Shaping a nanobody against a cyclic nucleotide-binding domain protein

A lone tryptophan sits among isoleucines, aspartates and lysines at the site considered here. It belongs to our target, a cyclic nucleotide-binding domain-containing protein from Rhodobacterales.

The target sequence: MKSKKDINIWDPNEIVYKAGDKSVSAYLVLDGSAEIISADGVKLNSFGPNELFGEASLVLKSDRTVSVVAGPTGLSAKVISSANLRKRLQKDVFLSALVRKLETRLITANQKIDALSQKTKKSK

The starting binder, a nanobody: DVQLQESGGGLVQAGGSLRLSCAASGSDDEFVVMGWWRQAPGKEREFVARIDYFGRTLLADSVKGRFTISIDSAENTLALQMNRLKPEDTAVYYCFAVDEERYWGQGTQVTVSS

Modelled complex:
């Protein structure tokens, strides 16, 4: 991985971060793709240009829950540091409240998805 | 503001060569990535090649060993040298460049006859 200003450039299939890593930044995809991989090694999702990833664990102040690798054409992404994000949110009380509300909705939705996934495994 | 213009497309017999060029205008800064995608009729755009700010190159498996991507520093232009062309290389070739935003050219037609 190499950097120009606040843009990181990964080679194809290069690890961006692993599950269990400390959450230090979010990323906005500029070119290529970010491949989301579960702790079990299952490919969950792929994010392309203009999509954001790594934001949830930043907002939750938690370790990474998934791994991310650069896609088959590589990955270029703008780096959004947790410090920079927090600084911008502190300057705008309305935006900070909005982000917190959306975060809560996301956590609730993910918990419902986890519950439904367990039912599917049990019921076959 | 930023504009990309492709050139060098055309009709060529299988086994032949073409050199595509992409000129960028309206940029005050160097791009972090430049490259080429192509689109054949009825298919989605497919990655061909890219070069990053540090000179690292990547080519799609289907074109490795036949295509070469480079930046012409004298002309400040992106180039794609295409050798041993095949009918399956027939497509519209689009230049792209990335800074903090993503830019596309208008495309240039490459047709490879058998």
């Amino acid at each position: 991985m190499k950097s120009k200003k606040d843009i990181n450039i990964w080679d194809p299939n290069e690890i961006v971060y692993k599950a269990g890593d400390k959450s230090v930044s979010a990323y906005l995809v500029l070119d290529g793709s970010a491949e989301i991989i579960s702790a079990d090694g299952v490919k969950l999702n792929s994010f392309g240009p203009n999509e954001l990833f790594g934001e949830a664990s930043l907002v939750l102040k938690s370790d990474r829950t998934v791994s991310v690798v650069a896609g088959p054409t590589g990955l270029s992404a703008k780096v959004i540091s947790s410090a920079n994000l927090r600084k911008r949110l502190q300057k705008d009380v309305f935006l900070s409240a909005l982000v917190r509300k959306l975060e809560t909705r996301l956590i609730t939705a993910n918990q419902k998805i986890d519950a439904l996934s367990q039912k599917t495994k049990k019921s076959k | 503001d930023v504009q990309l213009q492709e050139s060098g497309g055309g009709l060529v017999q299988a086994g032949g060569s073409l050199r595509l060029s992409c000129a960028a205008s309206g940029s005050d800064d160097e791009f972090v990535v430049m490259g080429w995608w192509r689109q054949a009729p009825g298919k989605e755009r497919e990655f061909v090649a890219r070069i990053d700010y540090f000179g690292r190159t990547l080519l799609a498996d289907s074109v490795k060993g036949r295509f070469t991507i480079s930046i012409d520093s004298a002309e400040n232009t992106l180039a794609l040298q295409m050798n041993r062309l095949k009918p399956e290389d027939t497509a519209v070739y689009y230049c792209f460049a990335v800074d903090e935003e993503r830019y596309w050219g208008q495309g240039t037609q490459v047709t490879v006859s058998s």

Every structure and binding outcome here is computed, and none is measured in a laboratory. Residues are numbered sequentially along each chain, not by an antibody scheme. Each variant alters the binder's recognition loops (CDR1 to CDR3) and is compared with the template, the best design so far.

1. What does V98P do in CDR3? The modelled interface deteriorates. The binder's Val98 rests against target Leu30 and Asp31, whereas the proline variant has no reliable placement. Proline restricts the backbone and removes its amide hydrogen, which may distort the loop.

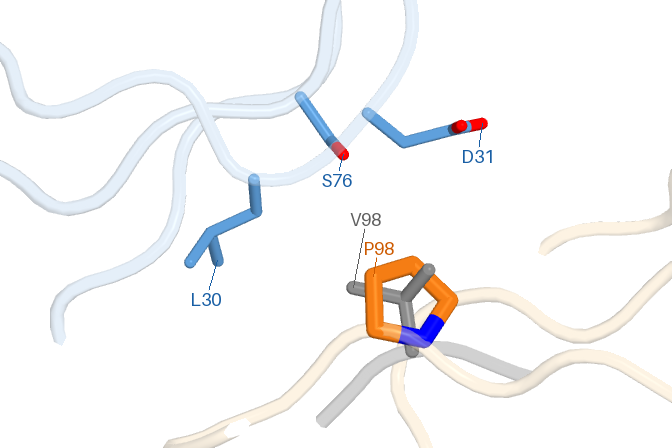
V98P beside target Leu30, Asp31 and Ser76, with the old side chain gray, the new one orange and target residues blue. Each close-up shows one of several predicted models, with close polar atoms joined by dashes; the discussion ignores those that don't recur across predictions.

2. How about V32A+D99N, in CDR1 and CDR3? Predicted binding is about the same, so the template stays. Of the binder valine's partners, target Lys4, Ile7 and Ile9, alanine keeps only Ile7. Binder Val33 takes up contact with Ile9 as Phe54 loses it, and position 99 remains peripheral.

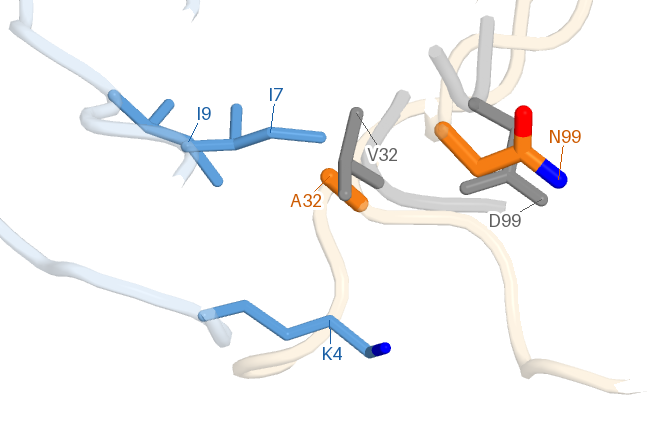
V32A+D99N near target Lys4, Ile7 and Ile9.

3. What follows from R50L+D99E? This variant is predicted to bind worse. The binder's Arg50, in CDR2, and Asp99 only graze the target, yet no dependable arrangement emerges once they are replaced. Such faint contacts do not explain the loss.

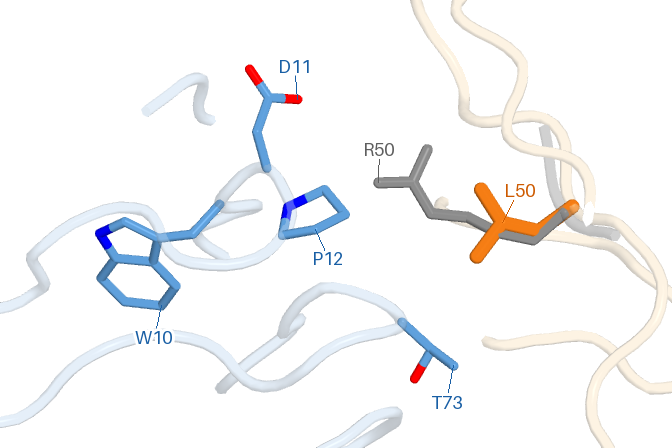
R50L with target Trp10, Asp11, Pro12 and Thr73.

4. Suppose we change two aromatic residues with Y53N+F96Y? The modelled interface deteriorates, and the binder's position becomes uncertain. In the template, Tyr53 of CDR2 lies against target Lys4, and Phe96 of CDR3 against target Asp31. Either the lost ring or the added hydroxyl could be responsible.

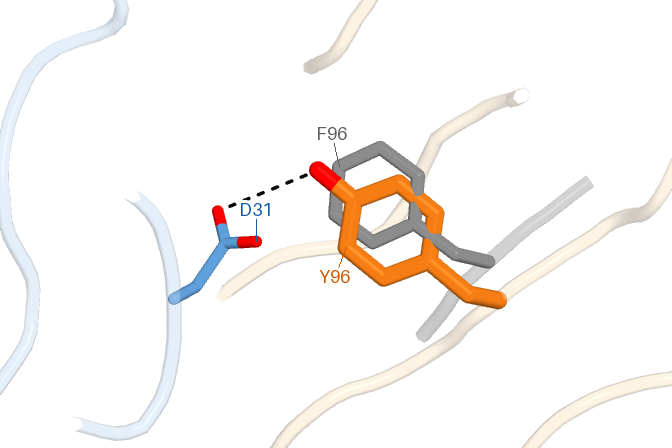
F96Y next to target Asp31.

5. Where does R50F+Y53L take us? To far worse predicted binding, with no well-defined complex. The binder gives up a ring against target Lys4 and a positive charge near target Asp11. Two purely hydrophobic replacements may suit this charged surface poorly.

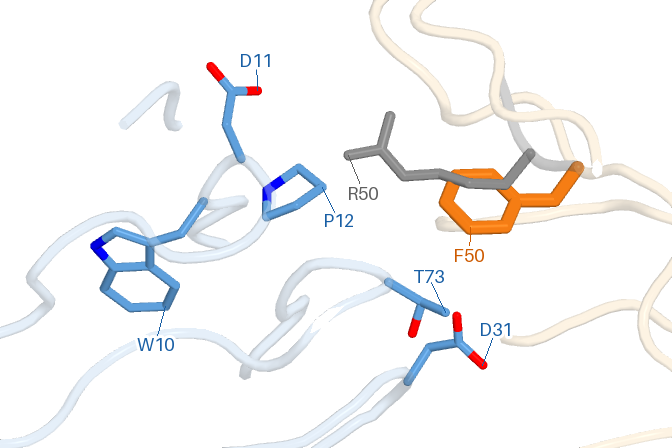
R50F among target Trp10, Asp11, Pro12, Asp31 and Thr73.

6. And Y53N+F54A, at neighbouring CDR2 positions? The modelled interface deteriorates sharply. The template's two rings together cover target Lys2, Ser3, Lys4 and Ile9. The smaller side chains probably cannot cover that stretch, and the variant finds no convincing fit.

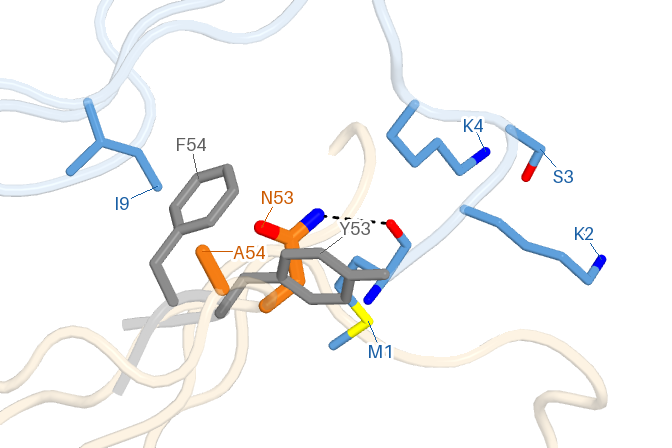
Y53N+F54A alongside target Lys2, Ser3, Lys4 and Ile9.

7. What happens with R56W in CDR2? The binder is predicted to bind far worse and cannot be placed reliably. Its Arg56 touches target Lys2, hydrogen-bonds to the backbone of target Ile9 and forms a salt bridge with target Asp11. Tryptophan is bulky and uncharged, so the missing charge pair is a plausible cause.

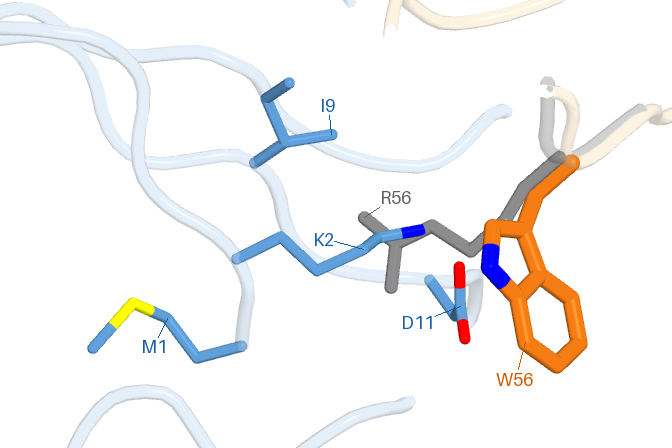
R56W near target Lys2, Ile9 and Asp11.

8. How does F54W+E100N fare? The modelled interface holds about level, and the template is kept. At binder position 54, tryptophan retains target Lys2 and Ser3 and trades Ile9 for Lys4. In CDR3, replacing Glu100 removes both a salt bridge with target Lys78 and a repulsion from target Asp6, effects that may cancel.

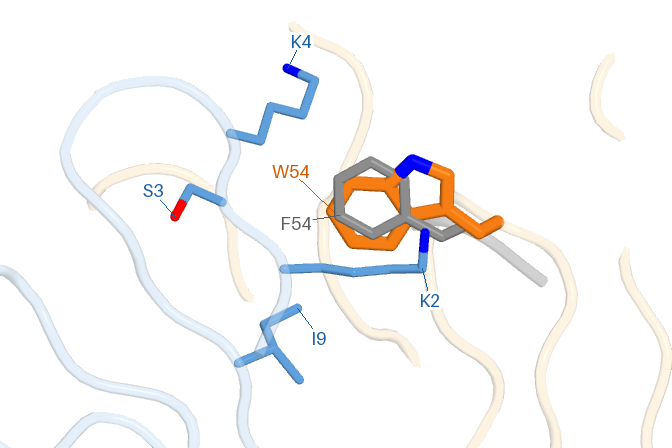
F54W with target Lys2, Ser3, Lys4 and Ile9.

9. What of F54I+E100S at the same positions? Predicted binding is worse, with no trustworthy geometry. Serine, like asparagine before it, cannot form the salt bridge to target Lys78. Branched isoleucine may fit target Lys2 and Ser3 less well than a ring, but neither substitution is tested alone.

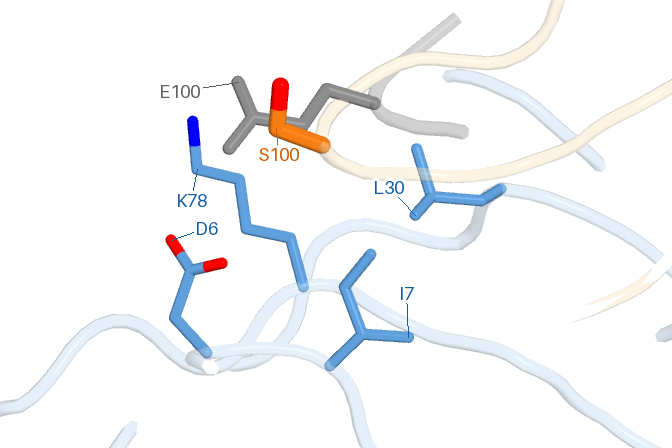
E100S near target Asp6, Ile7, Leu30 and Lys78.

10. What comes of R50M+Y53D, which makes CDR2 more negative? The modelled interface deteriorates greatly, leaving the docking unresolved. Aspartate could in principle pair with target Lys4, but it lacks tyrosine's broad surface. Losing the binder's positive charge near target Asp11 may also matter.

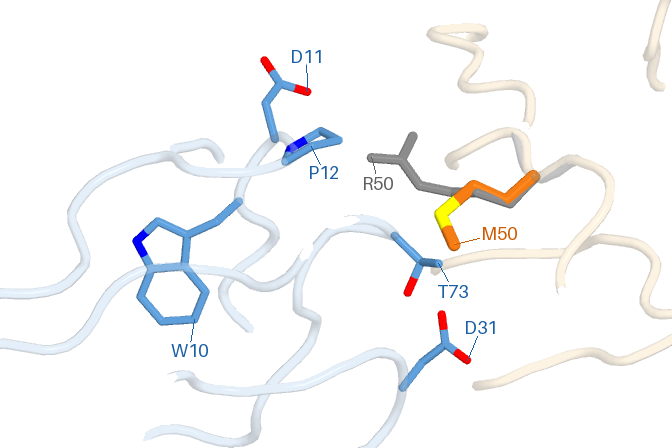
R50M laid onto the template's pose, with target Trp10, Asp11, Pro12, Asp31 and Thr73.

11. What would you expect from V98I+E101Q in CDR3? The modelled interface improves, and this variant becomes the template. Binder Ile98 keeps target Leu30 but leaves Asp31, while binder Gln101 merely brushes Leu30. New hydrogen bonds join binder Trp37 to target Asp31 and binder Arg50 to the backbone of target Trp10, and the repulsion from target Asp6 disappears. These gains may outweigh two contacts lost at target Lys4 and Ile9, though neither substitution can claim the credit alone.

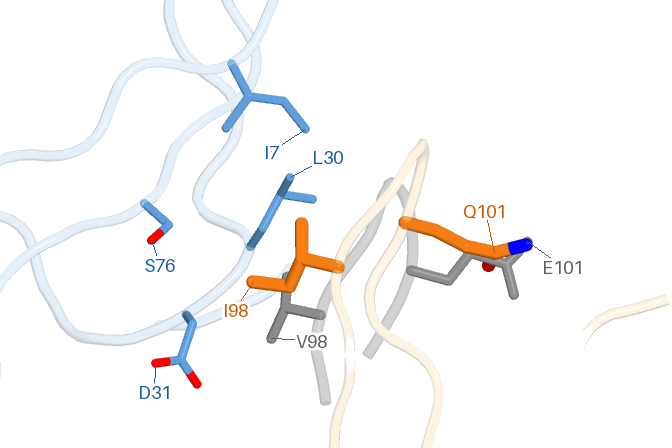
V98I+E101Q beside target Ile7, Leu30, Asp31 and Ser76.

12. What does V32A do by itself on this template? It is predicted to bind better and is carried forward. Binder Ala32 keeps target Lys4 and Ile7 while releasing Ile9. Hydrogen bonds return between binder Glu30 and target Lys4, and between binder Arg56 and the target Ile9 backbone, although binder Asp99 loses a salt bridge to target Lys5. The smaller side chain may let the loops settle, a benefit not seen alongside D99N on the earlier template.

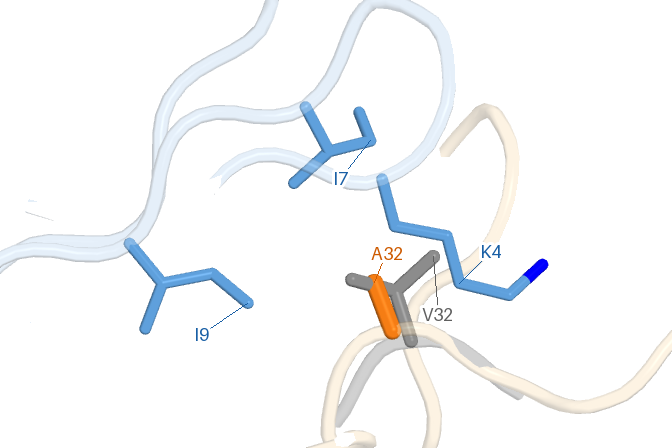
V32A with target Lys4, Ile7 and Ile9.

13. How does a polar ring behave, as in F96H? Predicted binding becomes far worse. Binder His96 hydrogen-bonds to target Asp31, where phenylalanine simply packed, but that aspartate loses its hydrogen bond to binder Trp37 and its salt bridge to binder Arg102. Binder Arg50 also switches backbone partners, from target Trp10 to Thr73. One new bond seems to disrupt a network.

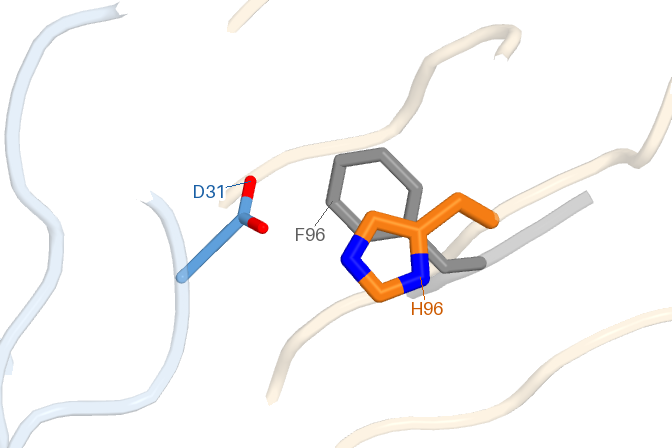
F96H beside target Asp31.

14. What is the effect of D29G in CDR1? The modelled interface is about as good as before, and the template stands. Glycine gives up the salt bridge from binder Asp29 to target Lys5, suggesting that this pair contributes little.

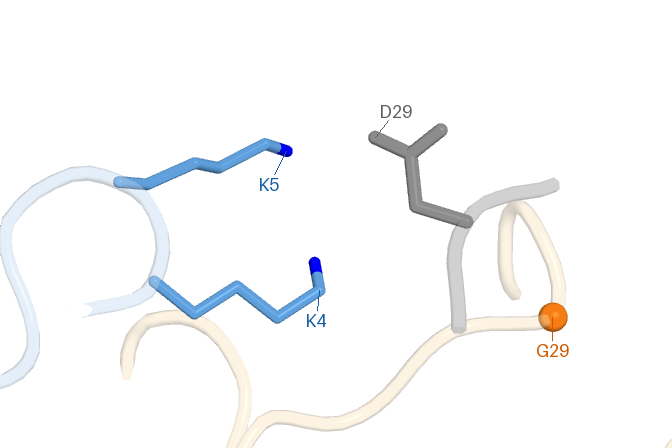
D29G near target Lys4 and Lys5.

15. And a longer acid there, D29E? Predicted binding hardly moves, so Asp29 stays. Glutamate forms salt bridges with both target Lys4 and Lys5, but the cost of shedding water and ordering flexible side chains may offset the extra pair.

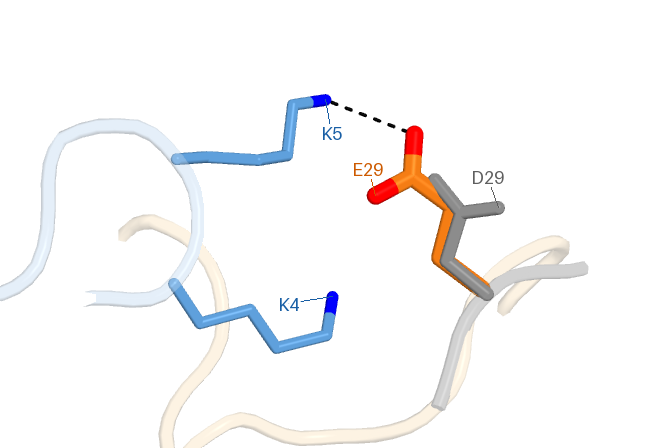
D29E with target Lys4 and Lys5.

16. What if D52R reverses a charge in CDR2? The modelled interface deteriorates severely, and no credible placement remains. The binder's short Asp52 sits against target Ile9, where a long, positive arginine may have too little room.

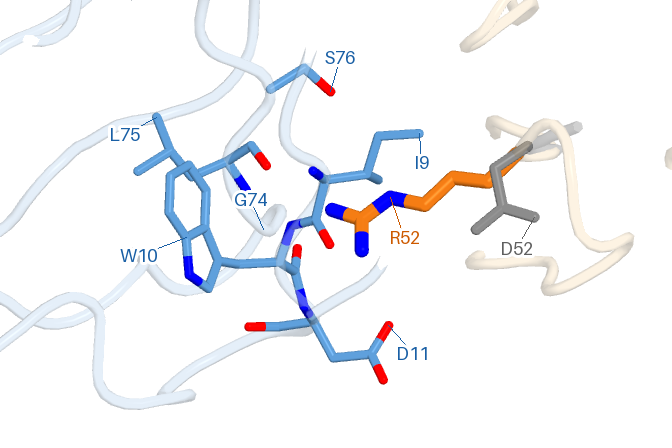
D52R laid onto the template's pose, near target Ile9, Trp10, Asp11 and Ser76.

17. How does F31E play out in CDR1? The variant is predicted to bind far worse. Both side chains only skim target Lys4, and binder Ile98 even gains contact with target Asp31, so the contacts offer no explanation. The phenylalanine may support the loop from within.

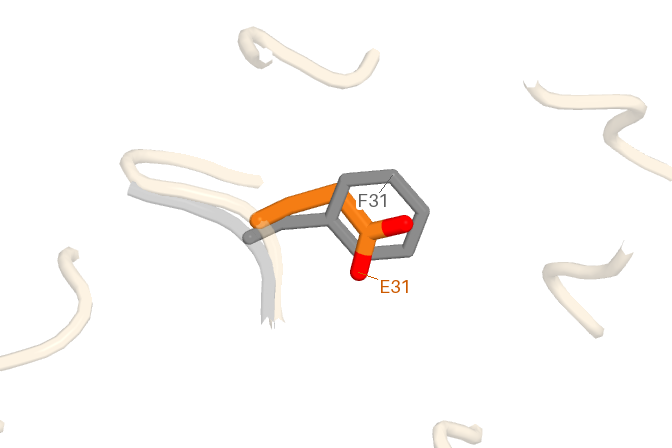
F31E, with no target residue close enough to be drawn.

18. What do two leucines bring in F54L+D99L? The modelled interface improves, and both enter the template. Binder Leu54 keeps target Lys2 but releases Ser3, whose backbone now hydrogen-bonds to binder Tyr53. Binder Leu99, like the aspartate, scarcely reaches target Ile7. Binder Glu30 exchanges its backbone hydrogen bond to target Lys4 for packing and a salt bridge, while binder Asp52 and Arg56 lose contacts with target Ile9. The benefit may lie in this rearrangement and cannot be assigned to either leucine.

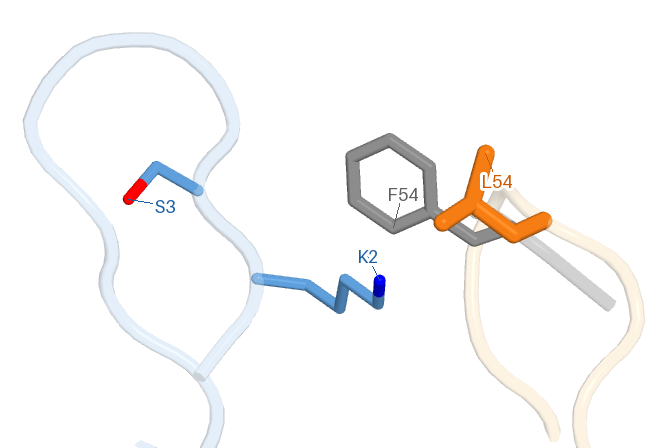
F54L beside target Lys2 and Ser3.

The best design overall carries V32A+F54L+V98I+D99L+E101Q. It is predicted to bind far better than the starting nanobody, with moderate confidence in the modelled interface.

Its sequence: DVQLQESGGGLVQAGGSLRLSCAASGSDDEFAVMGWWRQAPGKEREFVARIDYLGRTLLADSVKGRFTISIDSAENTLALQMNRLKPEDTAVYYCFAILEQRYWGQGTQVTVSS

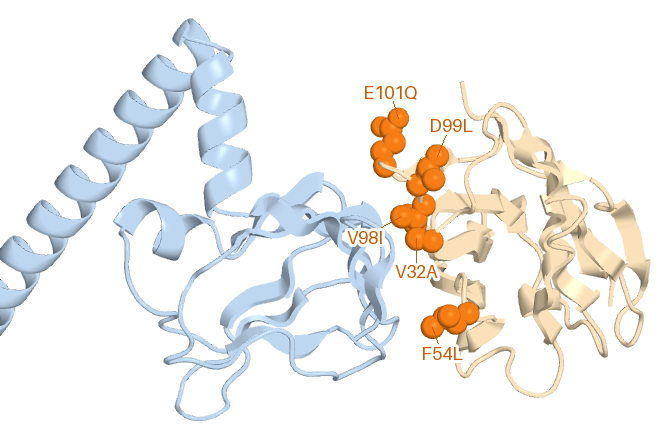
The final complex, with the target pale blue, the binder pale orange and side chains that differ from the start as orange spheres.

So what does this target want? Around its Leu30 and Asp31, the predictions favor a binder with aliphatic Ile98, aromatic Phe96, a hydrogen bond from framework Trp37 and a salt bridge from Arg102. At target Trp10 and Asp11 they favor two positive binder residues, Arg50 and Arg56, with hydrophobic Phe47 and Leu58 covering target Thr73 nearby. Along the target's stretch from Lys2 to Ile9, the preferred binder offers acidic Glu30, small Ala32, hydrophobic Val33, the ring of Tyr53 and, at least when paired with Leu99, leucine at position 54.

The predictions disfavor proline at binder position 98, histidine at 96, tryptophan at 56, arginine at 52 and glutamate at 31. They also argue against replacing the binder's Arg50 or Tyr53, though that evidence comes only from paired substitutions. Charge at binder position 29 appears to matter little.